# An antibody Fv against a Bradyrhizobium DUF6894 family protein

The Fv covered a helical face of a DUF6894 family protein from Bradyrhizobium, along with the strands and loops beside it. This surface mixed aromatic and aliphatic side chains with several acidic ones.

Target sequence: CYSMPEPYFMRYFFHIEHDEAMSVDREGTEFATQLEADDYGARIASEIGMDDGDYTNSVVLVVDAKRQVVTRHPVYRRLSS

Starting Fv: VH: QVQLVQSGAEVKKPGASVKVSCKASGYDPFIIILHWVRQAPGQGLEWIGKILPLFGIAHFNQKFEDRATLTVDRSTSTVYMELSSLRSEDTAVYYCAKLSPDNGDYWGQGTTVTVSS VL: DIQMTQSPSSLSASVGDRVTITCRTSGNINKNLAWYQQKPGKAPKLLIYNADNLADAVPSRFSGSGSGTDYTLTISSLQPEDFATYYCQHNKKNKVTFGGGTKVEIK

Structure prediction before any mutation:
Amino acid sequence: CYSMPEPYFMRYFFHIEHDEAMSVDREGTEFATQLEADDYGARIASEIGMDDGDYTNSVVLVVDAKRQVVTRHPVYRRLSS
Amino acid sequence: QVQLVQSGAEVKKPGASVKVSCKASGYDPFIIILHWVRQAPGQGLEWIGKILPLFGIAHFNQKFEDRATLTVDRSTSTVYMELSSLRSEDTAVYYCAKLSPDNGDYWGQGTTVTVSS
Amino acid sequence: DIQMTQSPSSLSASVGDRVTITCRTSGNINKNLAWYQQKPGKAPKLLIYNADNLADAVPSRFSGSGSGTDYTLTISSLQPEDFATYYCQHNKKNKVTFGGGTKVEIK
């Protein structure tokens, strides 16, 4: 079996699903691990929620190069106490 | 340390366009929502618009909607604000900013745009 | 669009004074309001977010309150470094509005 001396990067895509519509990340971003891509998706959702835009009921989808949904990150809307 | 670094000062004639760049260092510019705010001499803060750079989704103050454009160049990790049909009242300092409280807000150093005949 | 009316437009106060600045909105913004401080020649700095949450590294003499259409920034004991212009800011429905500003001057 061939050994690979360098890290293997995979491309992941980050889409926003809201109100039955999709905003599509056409270019994607490379990550060494799925965990890093998932964390990046979570950070995107957090940033959107903190901005308090009109993204109520939005979800950030983390999608791999094979078009498989790896995880979903609901946009957390910051609520005042 | 996170920094937003903007392009240098511009002097323009009325009717021209200006394009101001904003580049993040120490932080991924694509996971932030980047705002553009201007301030004319001796005046208050005026919001121009914002962009979600990963998606290219922009929202604008209605006042600027027909003259302002926000774009991103993902290869250089740079966001651009372009304002067309310049008038003397567009003379201001233009800021890019991350306005969310998570890890604090960050502001570029400002770009002075002077519009004079 | 939400209109933001900030008052007063300027005030003079002495070190140690309690200072109160108000921001009124044309419609309910559900505490989606921030307060910024700006010193001459510098970019603004966040003080308060979501009406009443103190931003990191901001002195506890600053506080925010309010709900609905009426919001207040309070400086409990004015210090020489608090001499600045203060802005309220609202971010909702993908629009941002700043108040007209309040310039705080030392007597």
């Amino acid at each position: 079996c061939y050994s690979m001396p360098e890290p293997y990067f995979m491309r992941y895509f980050f889409h926003i699903e809201h109100d039955e519509a999709m905003s599509v990340d056409r270019e994607g971003t490379e990550f060494a691990t799925q965990l890093e891509a998932d964390d990046y998706g979570a950070r995107i959702a957090s940033e959107i929620g903190m901005d308090d835009g009109d993204y109520t009921n939005s979800v950030v989808l983390v999608v791999d190069a094979k078009r498989q949904v790896v995880t979903r990150h609901p946009v957390y809307r910051r609520l005042s106490s | 340390q996170v920094q937003l670094v903007q392009s240098g000062a511009e002097v323009k004639k009325p009717g021209a366009s200006v394009k101001v760049s904003c580049k993040a260092s120490g932080y991924d510019p694509f996971i932030i929502i980047l705002h553009w705010v201007r301030q004319a001499p001796g005046q208050g803060l005026e919001w121009i618009g914002k962009i979600l750079p990963l998606f290219g989704i922009a929202h604008f103050n209605q006042k600027f909607e027909d003259r302002a454009t926000l774009t991103v160049d993902r290869s250089t990790s740079t966001v651009y604000m372009e304002l067309s049909s310049l008038r003397s009242e567009d003379t201001a300092v233009y800021y890019c900013a991350k306005l969310s409280p998570d890890n604090g807000d960050y502001w570029g150093q400002g770009t002075t745009v002077t519009v004079s005949s | 669009d939400i209109q933001m009316t900030q008052s007063p437009s300027s005030l003079s106060a002495s070190v140690g004074d309690r200072v109160t600045i108000t921001c009124r909105t044309s419609g309910n913004i559900n505490k989606n309001l921030a307060w910024y401080q700006q010193k001459p020649g510098k970019a603004p700095k966040l003080l308060i977010y979501n009406a009443d949450n103190l931003a990191d590294a901001v002195p506890s003499r600053f506080s925010g309150s309010g709900s609905g259409t009426d919001y207040t920034l309070t400086i409990s004991s004015l210090q020489p470094e608090d001499f600045a212009t203060y802005y309220c800011q609202h971010n909702k429905k993908n629009k941002v509005t700043f108040g007209g500003g309040t310039k705080v001057e030392i007597k």

Residues are numbered sequentially along each chain. Every structure, and every verdict on whether binding rose, fell or held, came from computation rather than measurement.

At the start, the heavy-chain CDRs lay over target Y40, I44, I48 and Y55, while heavy-chain K98 and K50 formed salt bridges with target E47 and D51. The light chain met the loop around target R78. Each mutant was built on the running best and compared with it.

## The light-chain edge

Light-chain N50T left predicted affinity about level. The CDR-L2 asparagine had packed against target R78, whereas threonine only grazed neighboring L79, so that packing appeared dispensable. The starting design remained the running best.

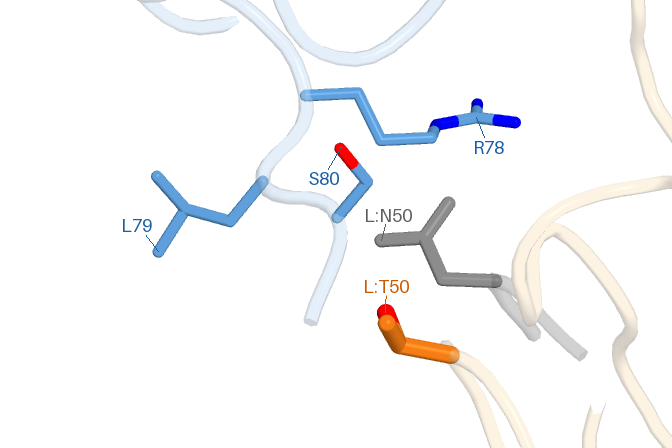
Light-chain N50T near target R78, L79 and S80, with the old side chain gray, the new one orange and target residues blue. The close-ups each come from a single predicted structure, whose polar contacts are dashed; the text goes by what most predictions agree on, which may be fewer bonds.

Light-chain N32S, in CDR-L1, was equivalent by the score. Serine traded a faint contact with target R77 for a hydrogen bond to D52, and light-chain N91 and N94 gained packing on target D52 and Y55, respectively. These additions brought no net benefit, and N32 stayed.

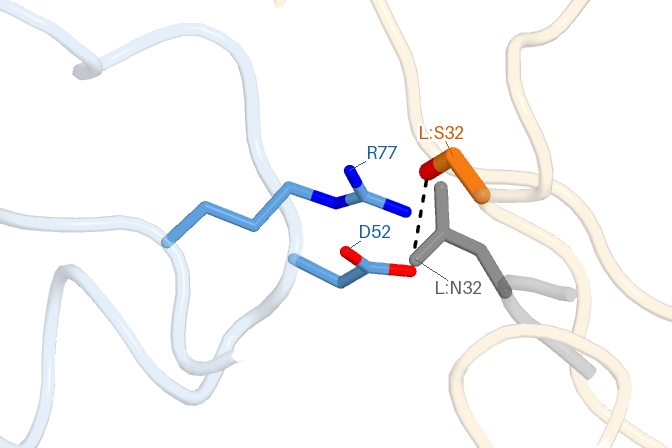
Light-chain N32S with target D52 and R77.

With light-chain Y49Q, the modelled interface held steady. This framework tyrosine had both stacked against and hydrogen-bonded to target R78, while glutamine made no lasting contact. Contacts to this exposed loop seemed to count for little, and the mutation was not kept.

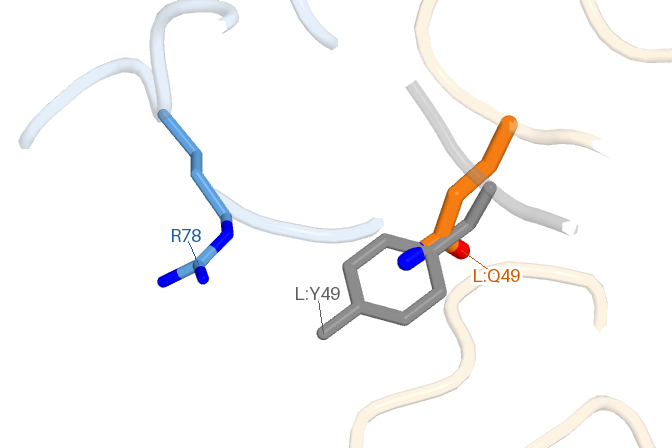
Light-chain Y49Q beside target R78.

## CDR-H1 and CDR-H2 along the helix and strands

Heavy-chain F30Y raised predicted affinity and became the running best. Phenylalanine had only brushed target Y40, whereas tyrosine packed against it. The loop's other contacts changed too: heavy-chain D28 left target Y40 for a salt bridge with R43, and heavy-chain I32 gained packing on target I44. The benefit may have come from this resettling of CDR-H1.

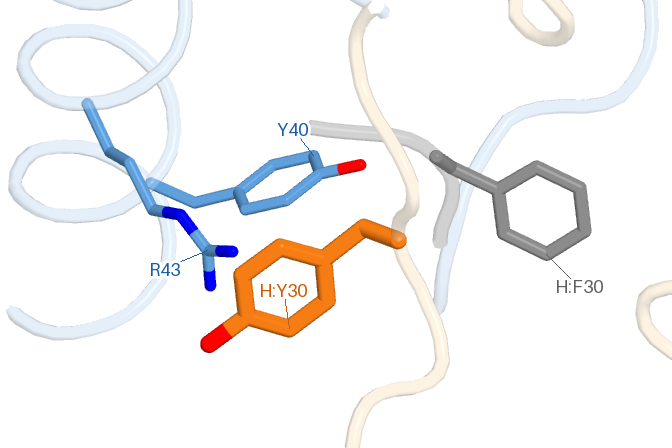
Heavy-chain F30Y with target Y40 and R43.

The modelled interface improved with heavy-chain F55W, which was carried forward. At the tip of CDR-H2, phenylalanine had lain against target F14, H15, I16, S23 and D25. Tryptophan extended to V24 and the helical I44 and I48, and hydrogen-bonded to the F14 backbone. The indole probably suited this site because it could span strand and helix while offering an NH donor that phenylalanine lacks.

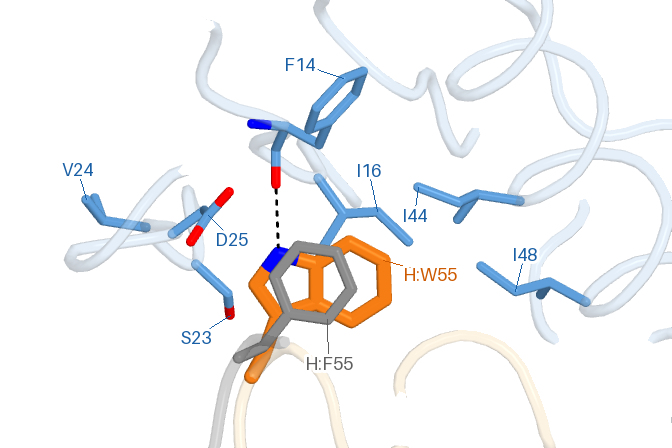
Heavy-chain F55W among target F14, I16, S23, V24, D25, I44 and I48.

Heavy-chain Y30L was expected neither to help nor to hurt. In the running best, Y30 now made only glancing contact with target Y40, and leucine did the same. An aromatic ring did not appear essential here, though the tyrosine stayed.

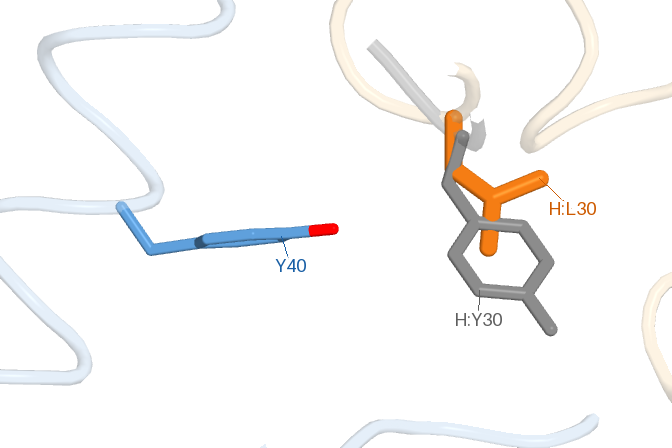
Heavy-chain Y30L next to target Y40.

Predicted affinity fell sharply when heavy-chain I31D and I33A were combined with light-chain K93Y. I31 had packed on target Y40, R43, I44 and E47, and I33 on I48 and D51. Aspartate made only a backbone hydrogen bond to Y40, and alanine lost contact. The Fv adopted a different pose, with light-chain Y93 at target F9 and E30, whereas the lysine had skimmed D54. Stripping hydrophobic cover from the helix was a plausible cause, but no single mutation could be blamed, and all were dropped.

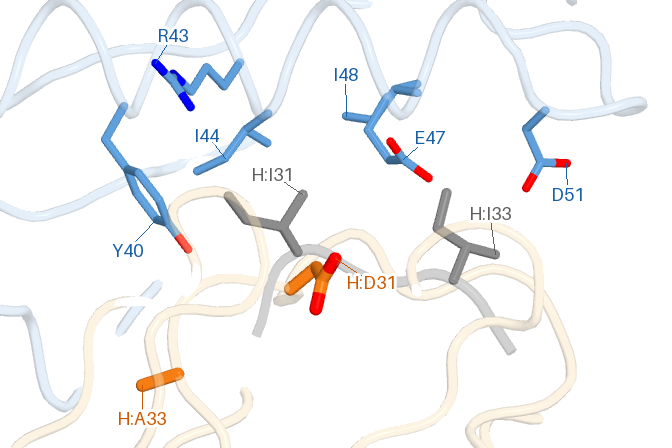
Heavy-chain I31D and I33A with target Y40, R43, I44, E47, I48 and D51.

The mutant carrying heavy-chain W55A and P101I was inferior by the score. Of the tryptophan's broad footprint, alanine retained only packing on target D25. In CDR-H3, isoleucine kept the proline's contact with target M50 and added a backbone hydrogen bond to it. The pose shifted, and contacts to target Y55 disappeared. The missing indole was the likelier cause, though the pairing left that uncertain, and neither mutation was kept.

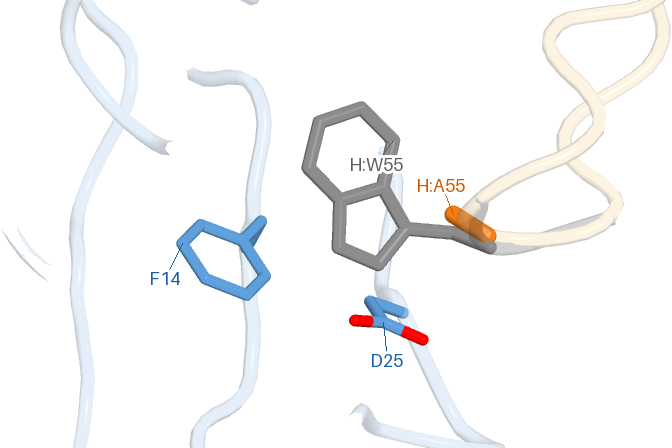
Heavy-chain W55A with target F14 and D25, the old binder laid onto the new pose.

Heavy-chain W55S alone was predicted to diminish binding greatly. Serine merely grazed target S23 and V24, giving up the packing and the F14 backbone bond. Contacts to target Y55 and the salt bridge from heavy-chain K98 to target E47 also vanished. Together with the phenylalanine and alanine results, this suggested that the site needed a large aromatic group, and W55 remained.

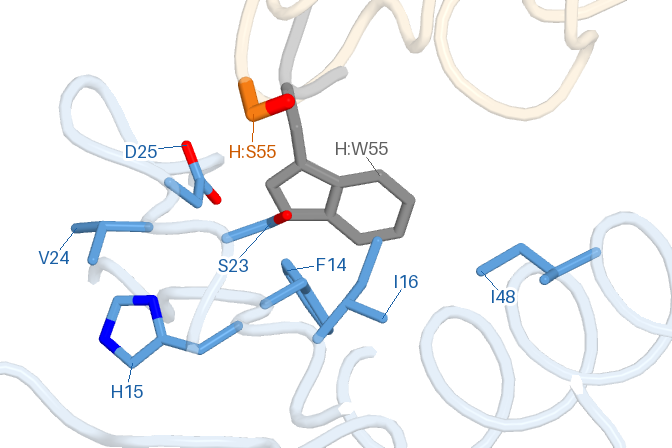
Heavy-chain W55S with target F14, H15, I16, S23, V24, D25 and I48.

Predicted affinity was essentially unchanged by heavy-chain Y30R. Where tyrosine had skimmed target Y40, arginine hydrogen-bonded to Y40 and T29 and packed on T29. Heavy-chain R74, however, lost its salt bridge to target D25, perhaps offsetting the gain. Position 30 thus tolerated quite different side chains, and the running best stood.

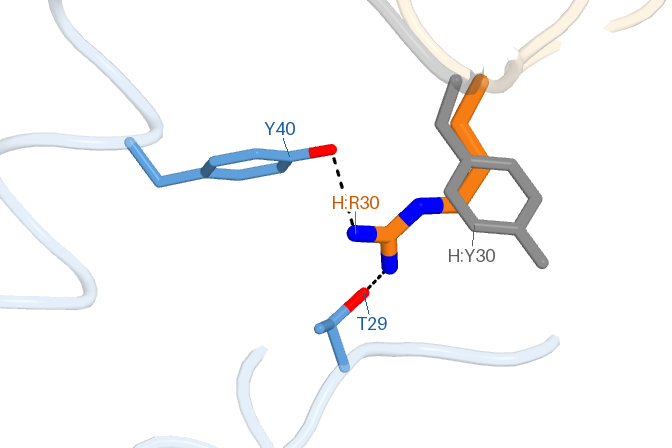
Heavy-chain Y30R with target T29 and Y40.

## Around target E47, D51 and Y55

The modelled interface deteriorated markedly with heavy-chain L52N. The CDR-H2 leucine had packed against target Y55, whereas asparagine made only a marginal contact with I48, and heavy-chain H59 lost its hydrogen bond to target Y55. A polar amide was probably a poor substitute in this hydrophobic spot, so leucine was retained.

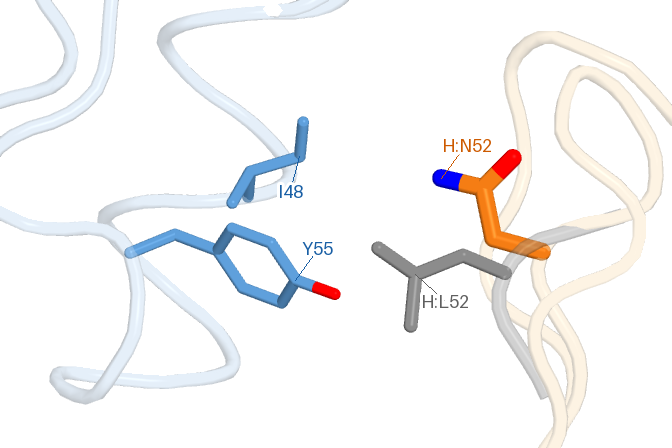
Heavy-chain L52N with target I48 and Y55.

Heavy-chain I33S was expected to hurt, and was set aside. Serine hydrogen-bonded to target D51 but surrendered the isoleucine's packing on I48 and D51, and the bond from heavy-chain H59 to target Y55 was again lost. A new polar contact apparently could not repay the missing nonpolar bulk, consistent with the earlier mutant containing I33A.

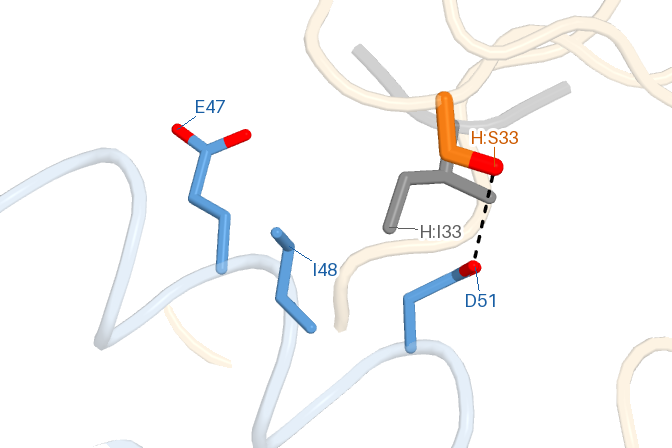
Heavy-chain I33S with target E47, I48 and D51.

Heavy-chain D28T with S100T proved superior by the score and became the running best. In CDR-H3, serine had been only loosely against target E47, whereas threonine hydrogen-bonded to it and packed on M50 and D51, as its hydroxyl and extra methyl would allow. T28 gave up the aspartate's contacts with target Y40, which heavy-chain I32 and L54 now packed against. The mutations were not tested separately, so the credit belonged to the pair.

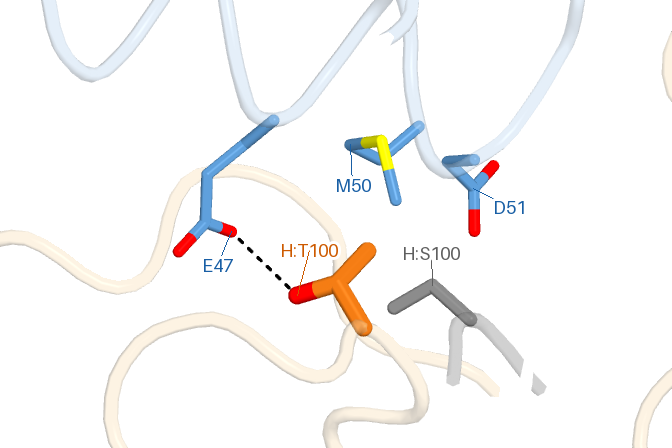
Heavy-chain S100T with target E47, M50 and D51.

## CDR-L3 and the flanks of the helix

Light-chain K92E made no appreciable difference to predicted affinity. Lysine had hovered near target D52 and D54, and glutamate was similarly peripheral to D52, G53 and D54. Reversing a charge beside acidic residues can be costly, but this side chain was probably too exposed to matter. The mutation was not adopted.

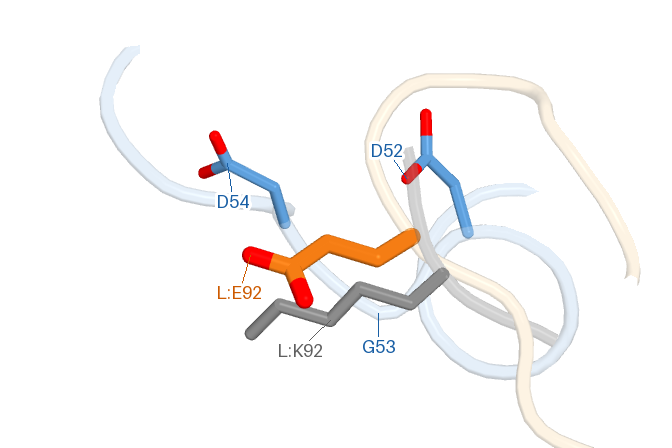
Light-chain K92E beside target D52, G53 and D54.

The combination of heavy-chain L54F and D102Y with light-chain N53W was far inferior by the score. Phenylalanine kept the leucine's packing on target Y40 but exchanged F14 for I44. Tyrosine forfeited the aspartate's salt bridge to target R78 and hydrogen bond to S46, although it removed a like charge near E47. Tryptophan found no stable partner where asparagine had brushed target S80. The added rings seemed to supply little to replace the lost polar contacts, but their separate effects were unresolved, and none was kept.

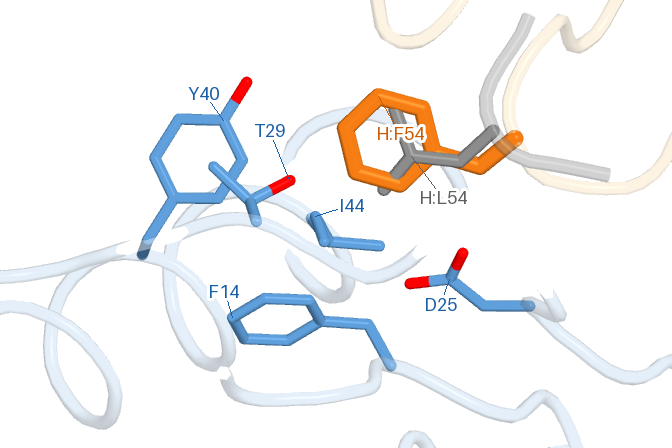
Heavy-chain L54F with target F14, D25, T29, Y40 and I44.

Heavy-chain I32A and L99M, together with light-chain K93N, were predicted to boost binding and were carried forward. I32 had packed on target Y40, R43, I44 and E47, while alanine touched only I44. Methionine just reached target D51, where leucine had made no steady contact. N93 formed a backbone hydrogen bond to target D54, replacing the lysine's bond to D52 and packing on D54. Heavy-chain Y30 now lay against target Y40, R43 and I44, so the smaller alanine may have made room for it, though no mutant isolated that effect.

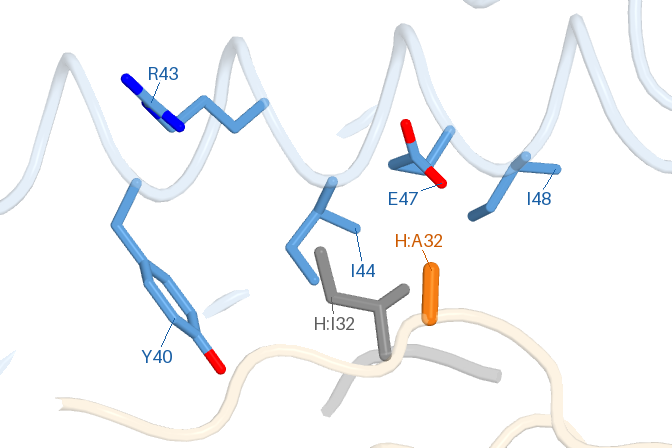
Heavy-chain I32A with target Y40, R43, I44, E47 and I48.

## What the target surface favors

That mutant was the best overall, with a confidently modelled interface and predicted affinity far above the start. It carried heavy-chain D28T, F30Y, I32A, F55W, L99M and S100T, and light-chain K93N.

Final Fv: VH: QVQLVQSGAEVKKPGASVKVSCKASGYTPYIAILHWVRQAPGQGLEWIGKILPLWGIAHFNQKFEDRATLTVDRSTSTVYMELSSLRSEDTAVYYCAKMTPDNGDYWGQGTTVTVSS VL: DIQMTQSPSSLSASVGDRVTITCRTSGNINKNLAWYQQKPGKAPKLLIYNADNLADAVPSRFSGSGSGTDYTLTISSLQPEDFATYYCQHNKNNKVTFGGGTKVEIK

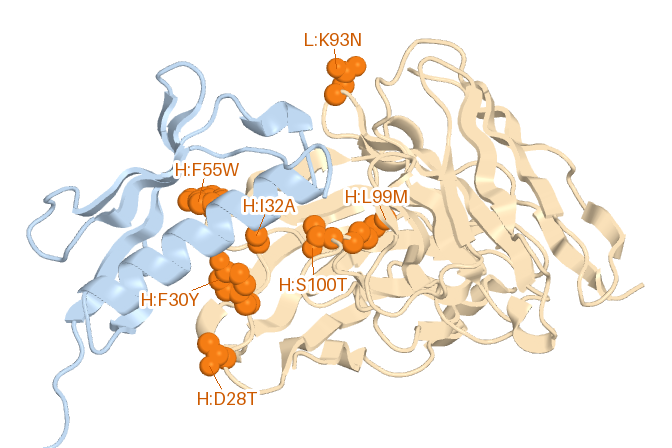
The whole final complex, with the target pale blue, the binder pale orange and side chains that differ from the start as orange spheres.

Above all, the predictions favored hydrophobic packing from the heavy chain: tryptophan at 55 against the strand surface around target F14 and I16, leucine at 52 against target Y55, and isoleucine at 33 over target I48. Heavy-chain position 30, near target Y40, preferred tyrosine to phenylalanine, although leucine and arginine matched tyrosine when tried.

Around that core, the best model met target E47 with heavy-chain K98 and T100, target D51 with heavy-chain K50 and H35, and target D25 with heavy-chain R74. These complementary charges and hydrogen-bond donors looked worth preserving, though their individual contributions were untested. The light-chain rim was largely indifferent to single mutations.

The predictions argued against small or polar side chains at heavy-chain 33, 52 and 55, even when a hydrogen bond was gained, and against combining bulky aromatics at heavy-chain 54 and 102 and light-chain 53.